Designing a Nanobody for a Mixed Polar and Nonpolar Site on a DUF4440 Protein

The target is a DUF4440 domain-containing protein from Halioxenophilus aromaticivorans, and the binder is a nanobody, a single antibody domain that makes most of its contacts through three loops called CDRs. The site poses a familiar chemical problem. Greasy patches lie beside acids, amides and a histidine, so a binder must bury nonpolar side chains without stranding polar ones. The steps below changed the binder only, each time starting from the best design so far, the current lead. All structures and binding outcomes here are computer predictions; none has been measured in a laboratory.

Target sequence: MVQQVINAVEVATNQLDPHALGAMMADDVVIELNINMLGQQQVVSPNKDEYIEVLSQAWTHFEGYQYQRTETDIDLHEDRAVVRAKVRESMVINGQKVAGTSSEEVEIRLVGGEPKITHVVGFSSL

Starting binder sequence: EVQLVESGGGLVQAGGSLRLSCVASGIDNSLYFMAWYRQPPGNERDWVATIFLSSTKYADSVKGRFTVSRDNAKNTLYLQMNSLEPEDTATYYCWDYLLQIWGQGTLVTVSS

Here is the predicted structure of the unmutated complex.
Amino acid sequence: MVQQVINAVEVATNQLDPHALGAMMADDVVIELNINMLGQQQVVSPNKDEYIEVLSQAWTHFEGYQYQRTETDIDLHEDRAVVRAKVRESMVINGQKVAGTSSEEVEIRLVGGEPKITHVVGFSSL
Amino acid sequence: EVQLVESGGGLVQAGGSLRLSCVASGIDNSLYFMAWYRQPPGNERDWVATIFLSSTKYADSVKGRFTVSRDNAKNTLYLQMNSLEPEDTATYYCWDYLLQIWGQGTLVTVSS
Repeated sequence: MVQQVINAVEVATNQLDPHALGAMMADDVVIELNINMLGQQQVVSPNKDEYIEVLSQAWTHFEGYQYQRTETDIDLHEDRAVVRAKVRESMVINGQKVAGTSSEEVEIRLVGGEPKITHVVGFSSL
Repeated sequence: EVQLVESGGGLVQAGGSLRLSCVASGIDNSLYFMAWYRQPPGNERDWVATIFLSSTKYADSVKGRFTVSRDNAKNTLYLQMNSLEPEDTATYYCWDYLLQIWGQGTLVTVSS
């Protein structure tokens, strides 16, 4: 169940498929993204629709995208799973290679009998 | 190819105002996560302001004086700078976080 969600997110991301990614997320998912912008910490909290829209636009400009989890820790509880991962990603934008790392913590619960991501906390150096 | 081009810089007296523009070309409706930075002469590039969707944040040194806005129909990001001080003298850059691209910069000089 948890591994199914993790695998589906990886496939959707590598295929640059924002709607497939959104299918793994609860409609009321809580998102918190912590961005280090040249030493300036920024926190943004889009809702699901905003998150998917932003990715849809950005991903149209990516070429050769690769998303790889380098470390994954799964902590199972009775009513949820907490997945912590480190991610390496790379792409080409305007003919220029861009690479970065991030870490994320996601919470997965059953929503309507389906495993869905209900909370995301991310930290990115991109 | 996506490009960001800043304009609107120039010489202005202290207490004056300028509006900078950052026009994106090669893309429509992609200015979701943008920032303004500035580089004073002989110094490092400093963060000025961020816009993410409808949310804005400002460096303490410019808060209350500078305003970021976006016009999606024109693919343009704006920085309205009021009550300018000599310490605001810098080259101002716009930056698209999602695409990791910088503009070429526009020079603002504030004289006493």

Residues are numbered sequentially along each chain, not by an antibody scheme. On the target, a helix offers E50, E53, V54, Q57, A58 and H61. Strands and loops add I35, M37, L38, Q40, Q42, V44, P46, I93, N94 and V98. In the starting model, the binder's CDR1 residue Y32 met E53, V54 and Q57, while L53 in CDR2 packed against E50 and V54. From CDR3, W95 and Y97 covered M37, L98 sat on V54 and A58, and L99 lay against H61 and I93.

Step 1. Two edits were made together: N to D at position 29 in CDR1, and Q to M at position 100 in CDR3. N29 had only grazed the target's Q57, and Q100 had only grazed V98 and L126. Predicted affinity increased, and the pair was carried forward as the current lead. M100 now packed against V98, while D29 still made only slight contact with Q57. A flexible nonpolar side chain probably suits V98 better than an amide does, but the two edits were not separated.

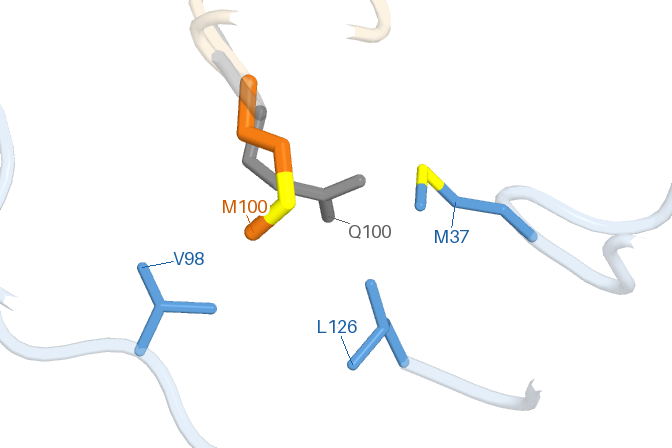
Close-up of Q to M at position 100, with the old side chain gray, the new one orange and the target's M37, V98 and L126 blue. Dashes in these pictures mark polar contacts in a single prediction; the text goes by what most predictions agree on, which may be fewer bonds.

Step 2. The next edits, both in CDR3, were Y to F at position 97 and L to Y at position 99. Y97 packed against M37 and hydrogen-bonded to Q42, and L99 packed against H61. The change was predicted to impair binding severely, so the lead stayed as it was. F97 kept M37 but, lacking a hydroxyl, lost the bond to Q42. Y99 kept H61 and even gained a hydrogen bond to Q57, so the contacts at 99 do not account for the loss.

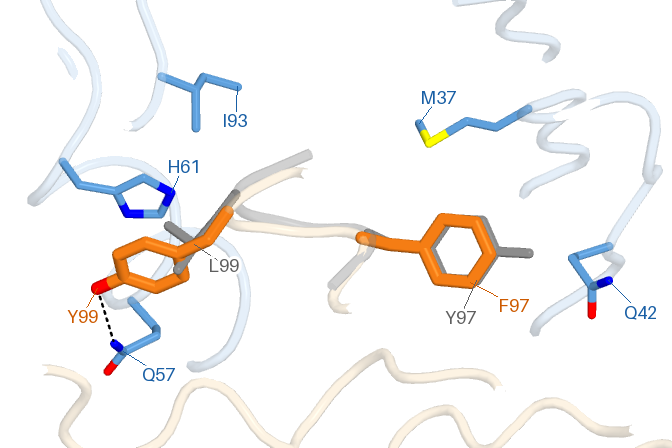
Close-up of L to Y at position 99 and Y to F at position 97, with the target's M37, Q42, Q57, H61 and I93.

Step 3. A single edit followed, K to L at position 57 in CDR2. The K57 side chain had hydrogen-bonded to the backbone of the target's Q41. A predicted loss resulted, and the edit was not kept. L57 packed against Q42 instead. The likely reason is that a nonpolar side chain is a poor match for polar surroundings and cannot replace lysine's hydrogen bond.

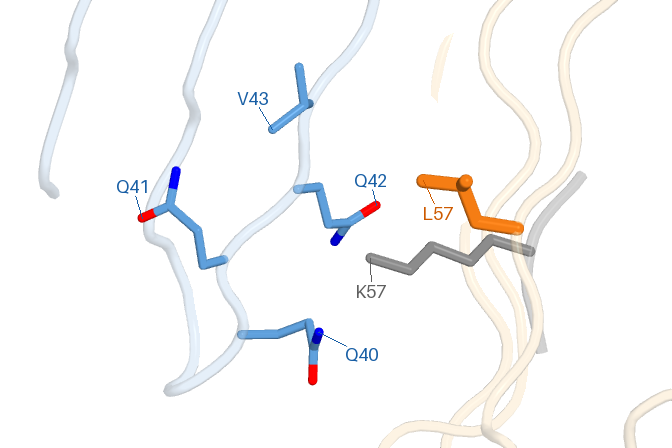
Close-up of K to L at position 57, with the target's Q40, Q41, Q42 and V43.

Step 4. Here L became F at position 53 in CDR2, and Y became F at position 97. L53 packed against E50 and V54; Y97 had the M37 and Q42 contacts described in step 2. Predicted affinity was essentially unchanged, and the lead was retained. F53 added E53 to its packing partners, and F97 packed against both M37 and Q42 without the hydrogen bond. Phenylalanine at 97 therefore seems tolerable in this pairing, which shifts suspicion for step 2 toward Y99, though F53 may have offset a cost at 97.

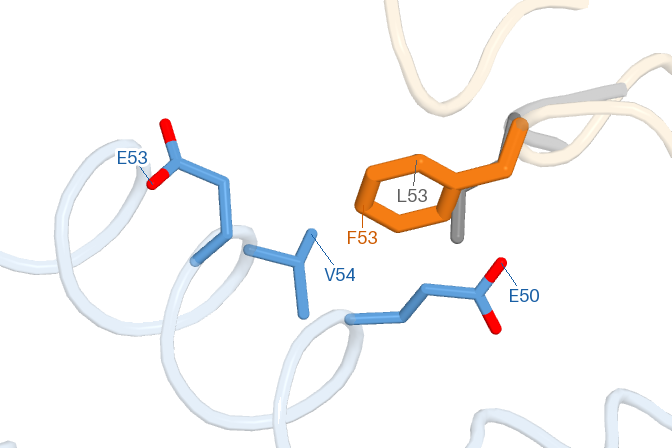
Close-up of L to F at position 53, with the target's E50, E53 and V54.

Step 5. Two neighboring CDR3 residues were edited, L to R at position 98 and L to I at position 99. L98 packed against V54 and A58, and L99 against H61. Predicted affinity decreased, and the lead did not change. Both new residues still touched the same target residues, so the contact list alone does not explain the result. One plausible cause is the cost of placing arginine's charge against nonpolar V54 and A58, but the effect of I99 was not isolated.

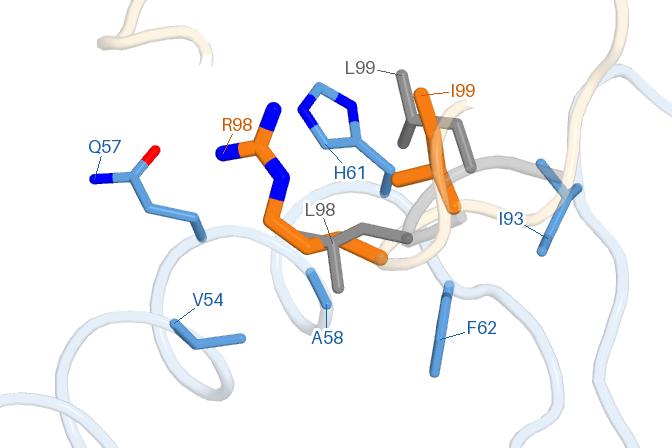
Close-up of L to R at position 98 and L to I at position 99, with the target's V54, Q57, A58, H61, F62 and I93.

Step 6. I was changed to V at position 27 in CDR1, where the isoleucine had only brushed H61. The prediction was no real difference, and the lead stood. V27 packed somewhat more firmly against H61. Both side chains are nonpolar and similar in size, which probably explains the small effect.

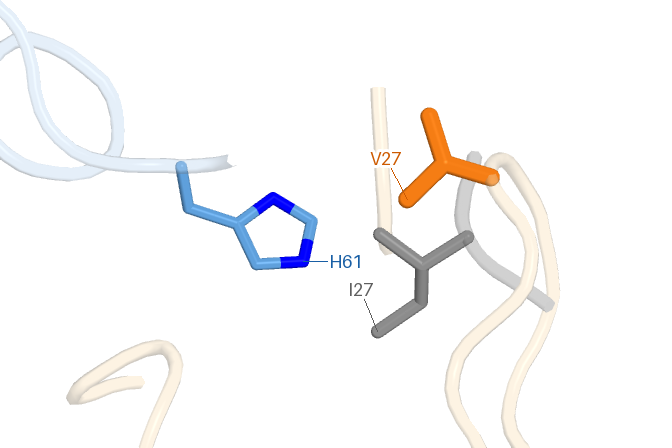
Close-up of I to V at position 27, with the target's H61.

Step 7. Three edits were combined: D to N at position 29, Y to N at position 32, and L to F at position 99. D29 made slight contact with Q57. Y32 hydrogen-bonded to E53 and packed against E53, V54 and Q57, while L99 packed against H61. The set was predicted to impair binding and was set aside. N29 and F99 kept their predecessors' contacts, but N32 was left with only a hydrogen bond to Q57. Asparagine is small and polar, so lost packing at 32 may have contributed; the set cannot prove it.

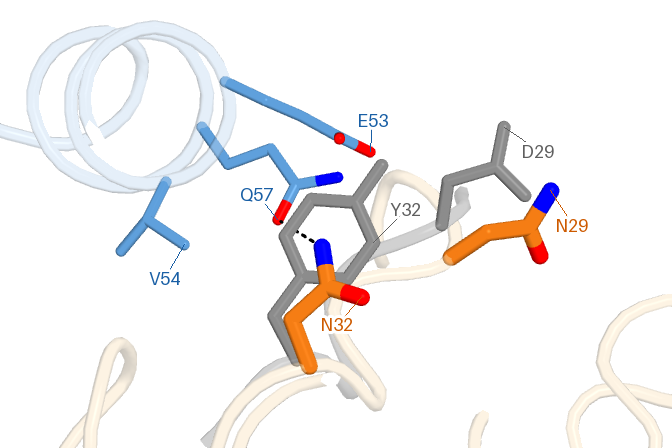
Close-up of Y to N at position 32 and D to N at position 29, with the target's E53, V54 and Q57.

Step 8. Position 32 was then edited alone, Y to L, putting at stake the same hydrogen bond to E53 and the packing around it. Predicted affinity held about level, and the lead remained. L32 gave up the hydrogen bond but still packed against E53, V54 and Q57. This suggests that bulk at 32 matters more than the hydroxyl, an inference that also fits the asparagine result.

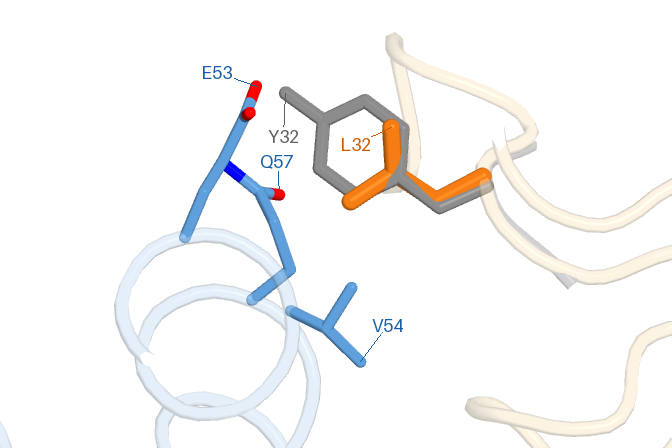
Close-up of Y to L at position 32, with the target's E53, V54 and Q57.

Step 9. The edits were I to F at position 27, W to R at position 95, and L to F at position 98. I27 brushed H61, W95 packed against M37 and L38, and L98 covered V54 and A58. A large predicted loss followed, and none was kept. F27 had no steady contact and R95 only grazed L38, while F98 still met V54 and A58. Exchanging a broad aromatic for a charged side chain beside M37 and L38 is a likely contributor, though the three edits were never separated.

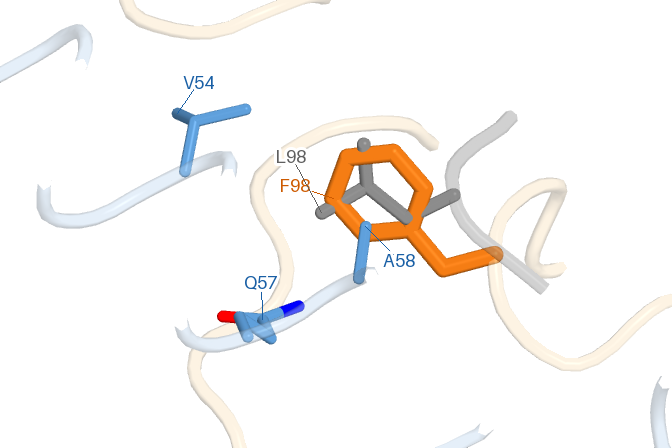
Close-up of L to F at position 98, with the target's V54, Q57 and A58.

Step 10. CDR1 received three edits: I to V at position 27, D to S at position 29, and S to K at position 30. I27 brushed H61, D29 brushed Q57, and the backbone of S30 hydrogen-bonded to Q57. Together they were predicted to improve binding, and the triple edit became the current lead. V27 and S29 still made only slight contacts, whereas K30 packed against Q57. Lysine's longer side chain may explain part of the gain. V27 had made little difference alone in step 6, but the shares of S29 and K30 remain unresolved.

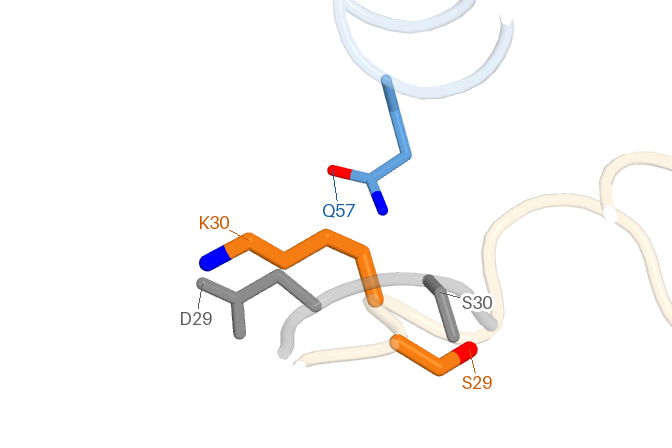
Close-up of S to K at position 30 and D to S at position 29, with the target's Q57.

Step 11. K to L at position 57 was tried again, now on the new lead, where K57 only grazed Q42 and V43. Again there was a predicted loss, and lysine was retained. L57 packed against Q42, yet this extra contact brought no benefit. As in step 3, a nonpolar side chain among polar neighbors is the probable problem. Since K57 had no hydrogen bond to lose this time, that bond cannot be the whole explanation.

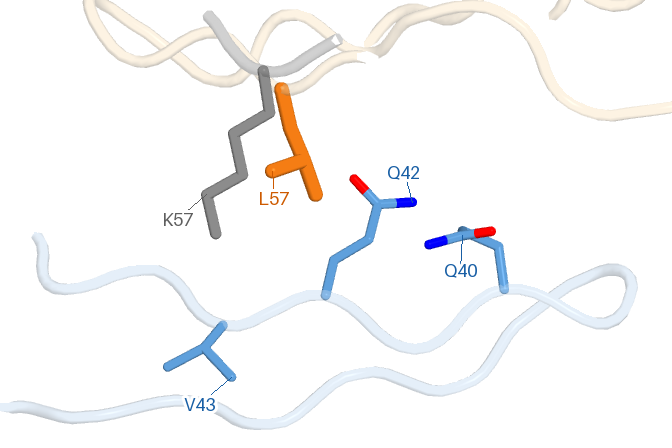
Close-up of K to L at position 57 in the later lead, with the target's Q40, Q42 and V43.

Step 12. One edit returned an acid to CDR1: S to D at position 29. S29 had only grazed Q57. Predicted affinity increased, and D29 was carried forward in a new lead. D29 hydrogen-bonded to and packed against both Q57 and H61, and the backbone of K30 now hydrogen-bonded to Q57. Because this edit stood alone, the gain belongs to it in this context. The likely reason is that aspartate is larger than serine and its charge suits these polar partners.

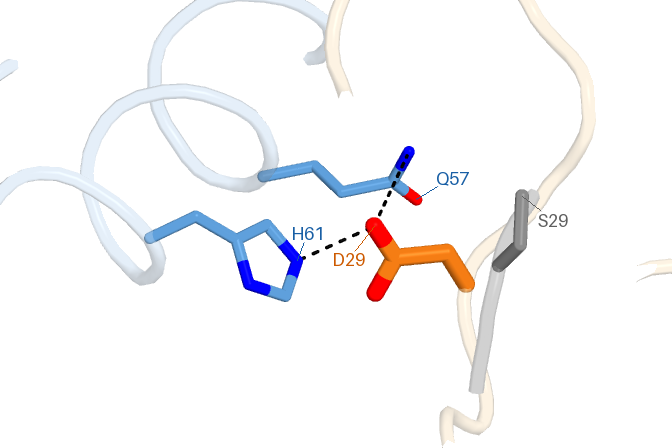
Close-up of S to D at position 29, with the target's Q57 and H61.

Step 13. In CDR3, L became Y at position 99 and M became V at position 100. L99 packed against H61 while its backbone hydrogen-bonded to N94; M100 packed against M37, I93 and V98. Binding was predicted to weaken greatly, and the lead was unchanged. Y99 hydrogen-bonded to and packed against H61, but the backbone bond to N94 was gone. V100 kept only I93 as a packing partner, plausibly because valine is shorter than methionine. The two effects cannot be divided.

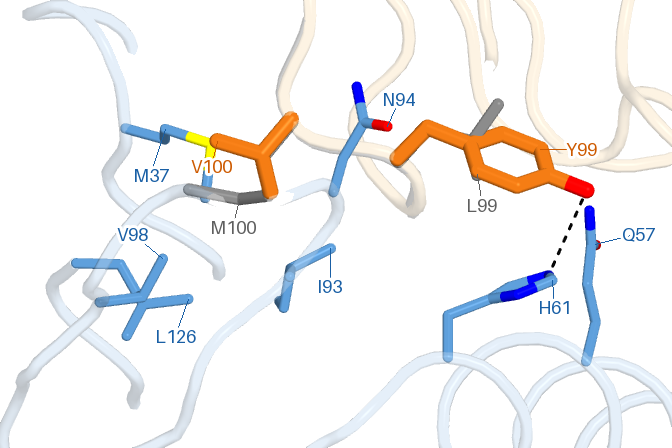
Close-up of M to V at position 100 and L to Y at position 99, with the target's M37, Q57, H61, I93, N94, V98 and L126.

Step 14. Three loops were edited at once: K to D at position 30, L to V at position 53, and L to P at position 98. The backbone of K30 hydrogen-bonded to Q57, L53 packed against E50 and V54, and L98 against V54 and A58. The result was another large predicted loss, and the lead stood. D30 kept the backbone bond but put a negative charge near the target's E53, where repulsion is likely. V53 and P98 each lost contact with V54. No single edit can be blamed.

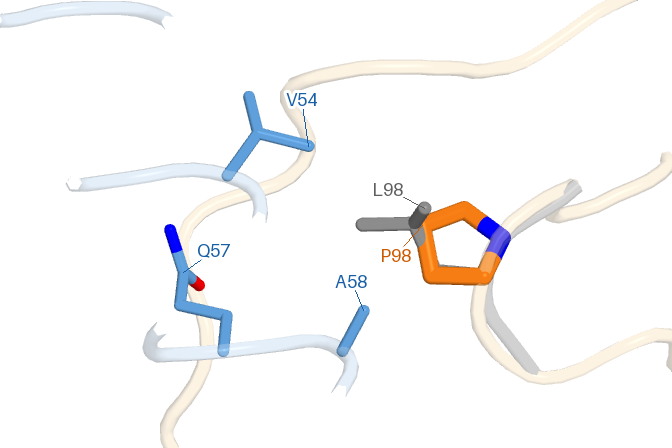
Close-up of L to P at position 98, with the target's V54, Q57 and A58.

Step 15. The edits were K to S at position 30, L to V at position 53, and K to D at position 57. K30 and L53 had the contacts given in step 14, and K57 grazed Q42. Predicted affinity decreased sharply, and the set was dropped. S30 only grazed Q57 and H61, V53 again lost V54, and D57 had no steady contact. D29 also lost its hydrogen bond to H61. Valine's smaller size probably accounts for the missing V54 contact, but not necessarily for the whole loss.

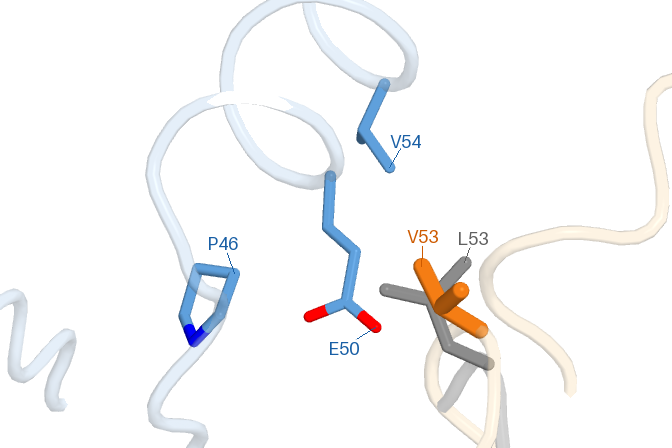
Close-up of L to V at position 53, with the target's P46, E50 and V54.

Step 16. K became Q at position 30, K became F at position 57, and L became N at position 99. K30's backbone bonded to Q57, K57 grazed Q42, and L99 packed against H61 with its backbone bonded to N94. The set was predicted to impair binding severely, and the lead was kept. F57 packed against V44, and N99 gained hydrogen bonds to H61 and N94. Q30, however, only grazed Q57, and D29 lost its hydrogen bond to H61. The weakened CDR1 contacts may have outweighed the additions, though the cause was not isolated.

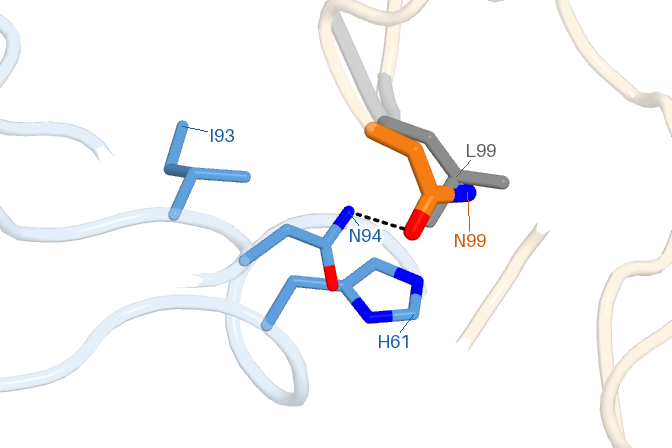
Close-up of L to N at position 99, with the target's H61, I93 and N94.

The best design overall was therefore the lead from step 12. It differs from the start by V27, D29, K30 and M100, and its predicted affinity is much higher.

Final binder sequence: EVQLVESGGGLVQAGGSLRLSCVASGVDDKLYFMAWYRQPPGNERDWVATIFLSSTKYADSVKGRFTVSRDNAKNTLYLQMNSLEPEDTATYYCWDYLLMIWGQGTLVTVSS

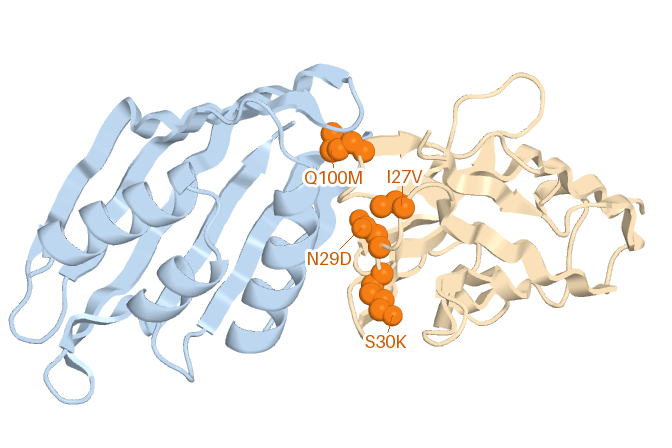
The whole final complex, with the target pale blue, the binder pale orange and the side chains that differ from the start shown as orange spheres.

What this target wants from a binder, as far as the predictions go, is a polar CDR1 edge beside a well-packed nonpolar center. At position 29 they favor aspartate, which meets Q57 and H61; its advantage over serine was shown alone. Lysine is favored at 30, with less certainty, because it arrived in company and its replacements were tested only in groups. Position 32 needs bulk, and tyrosine or leucine serves. Position 27 accepts isoleucine or valine.

In CDR2, the predictions favor leucine at 53 to cover V54. Phenylalanine was tolerated alongside F97, while valine appeared only in losing sets. Lysine at 57 is the safer choice, since leucine alone was worse in two different leads. In CDR3, they favor tryptophan at 95 against M37 and L38, leucine at 98 against V54 and A58, leucine at 99 against H61, and methionine at 100 against M37, I93 and V98. The evidence at these four positions comes from combined edits and is suggestive only. At 97, tyrosine is the retained choice, and phenylalanine may be acceptable.

The predictions advise against charge at 95 or 98, a negative charge at 30 near E53, and shortened side chains at 53 or 100. They also teach caution about counting contacts: new hydrogen bonds at 99 and new packing at 57 both appeared in designs predicted to bind less well.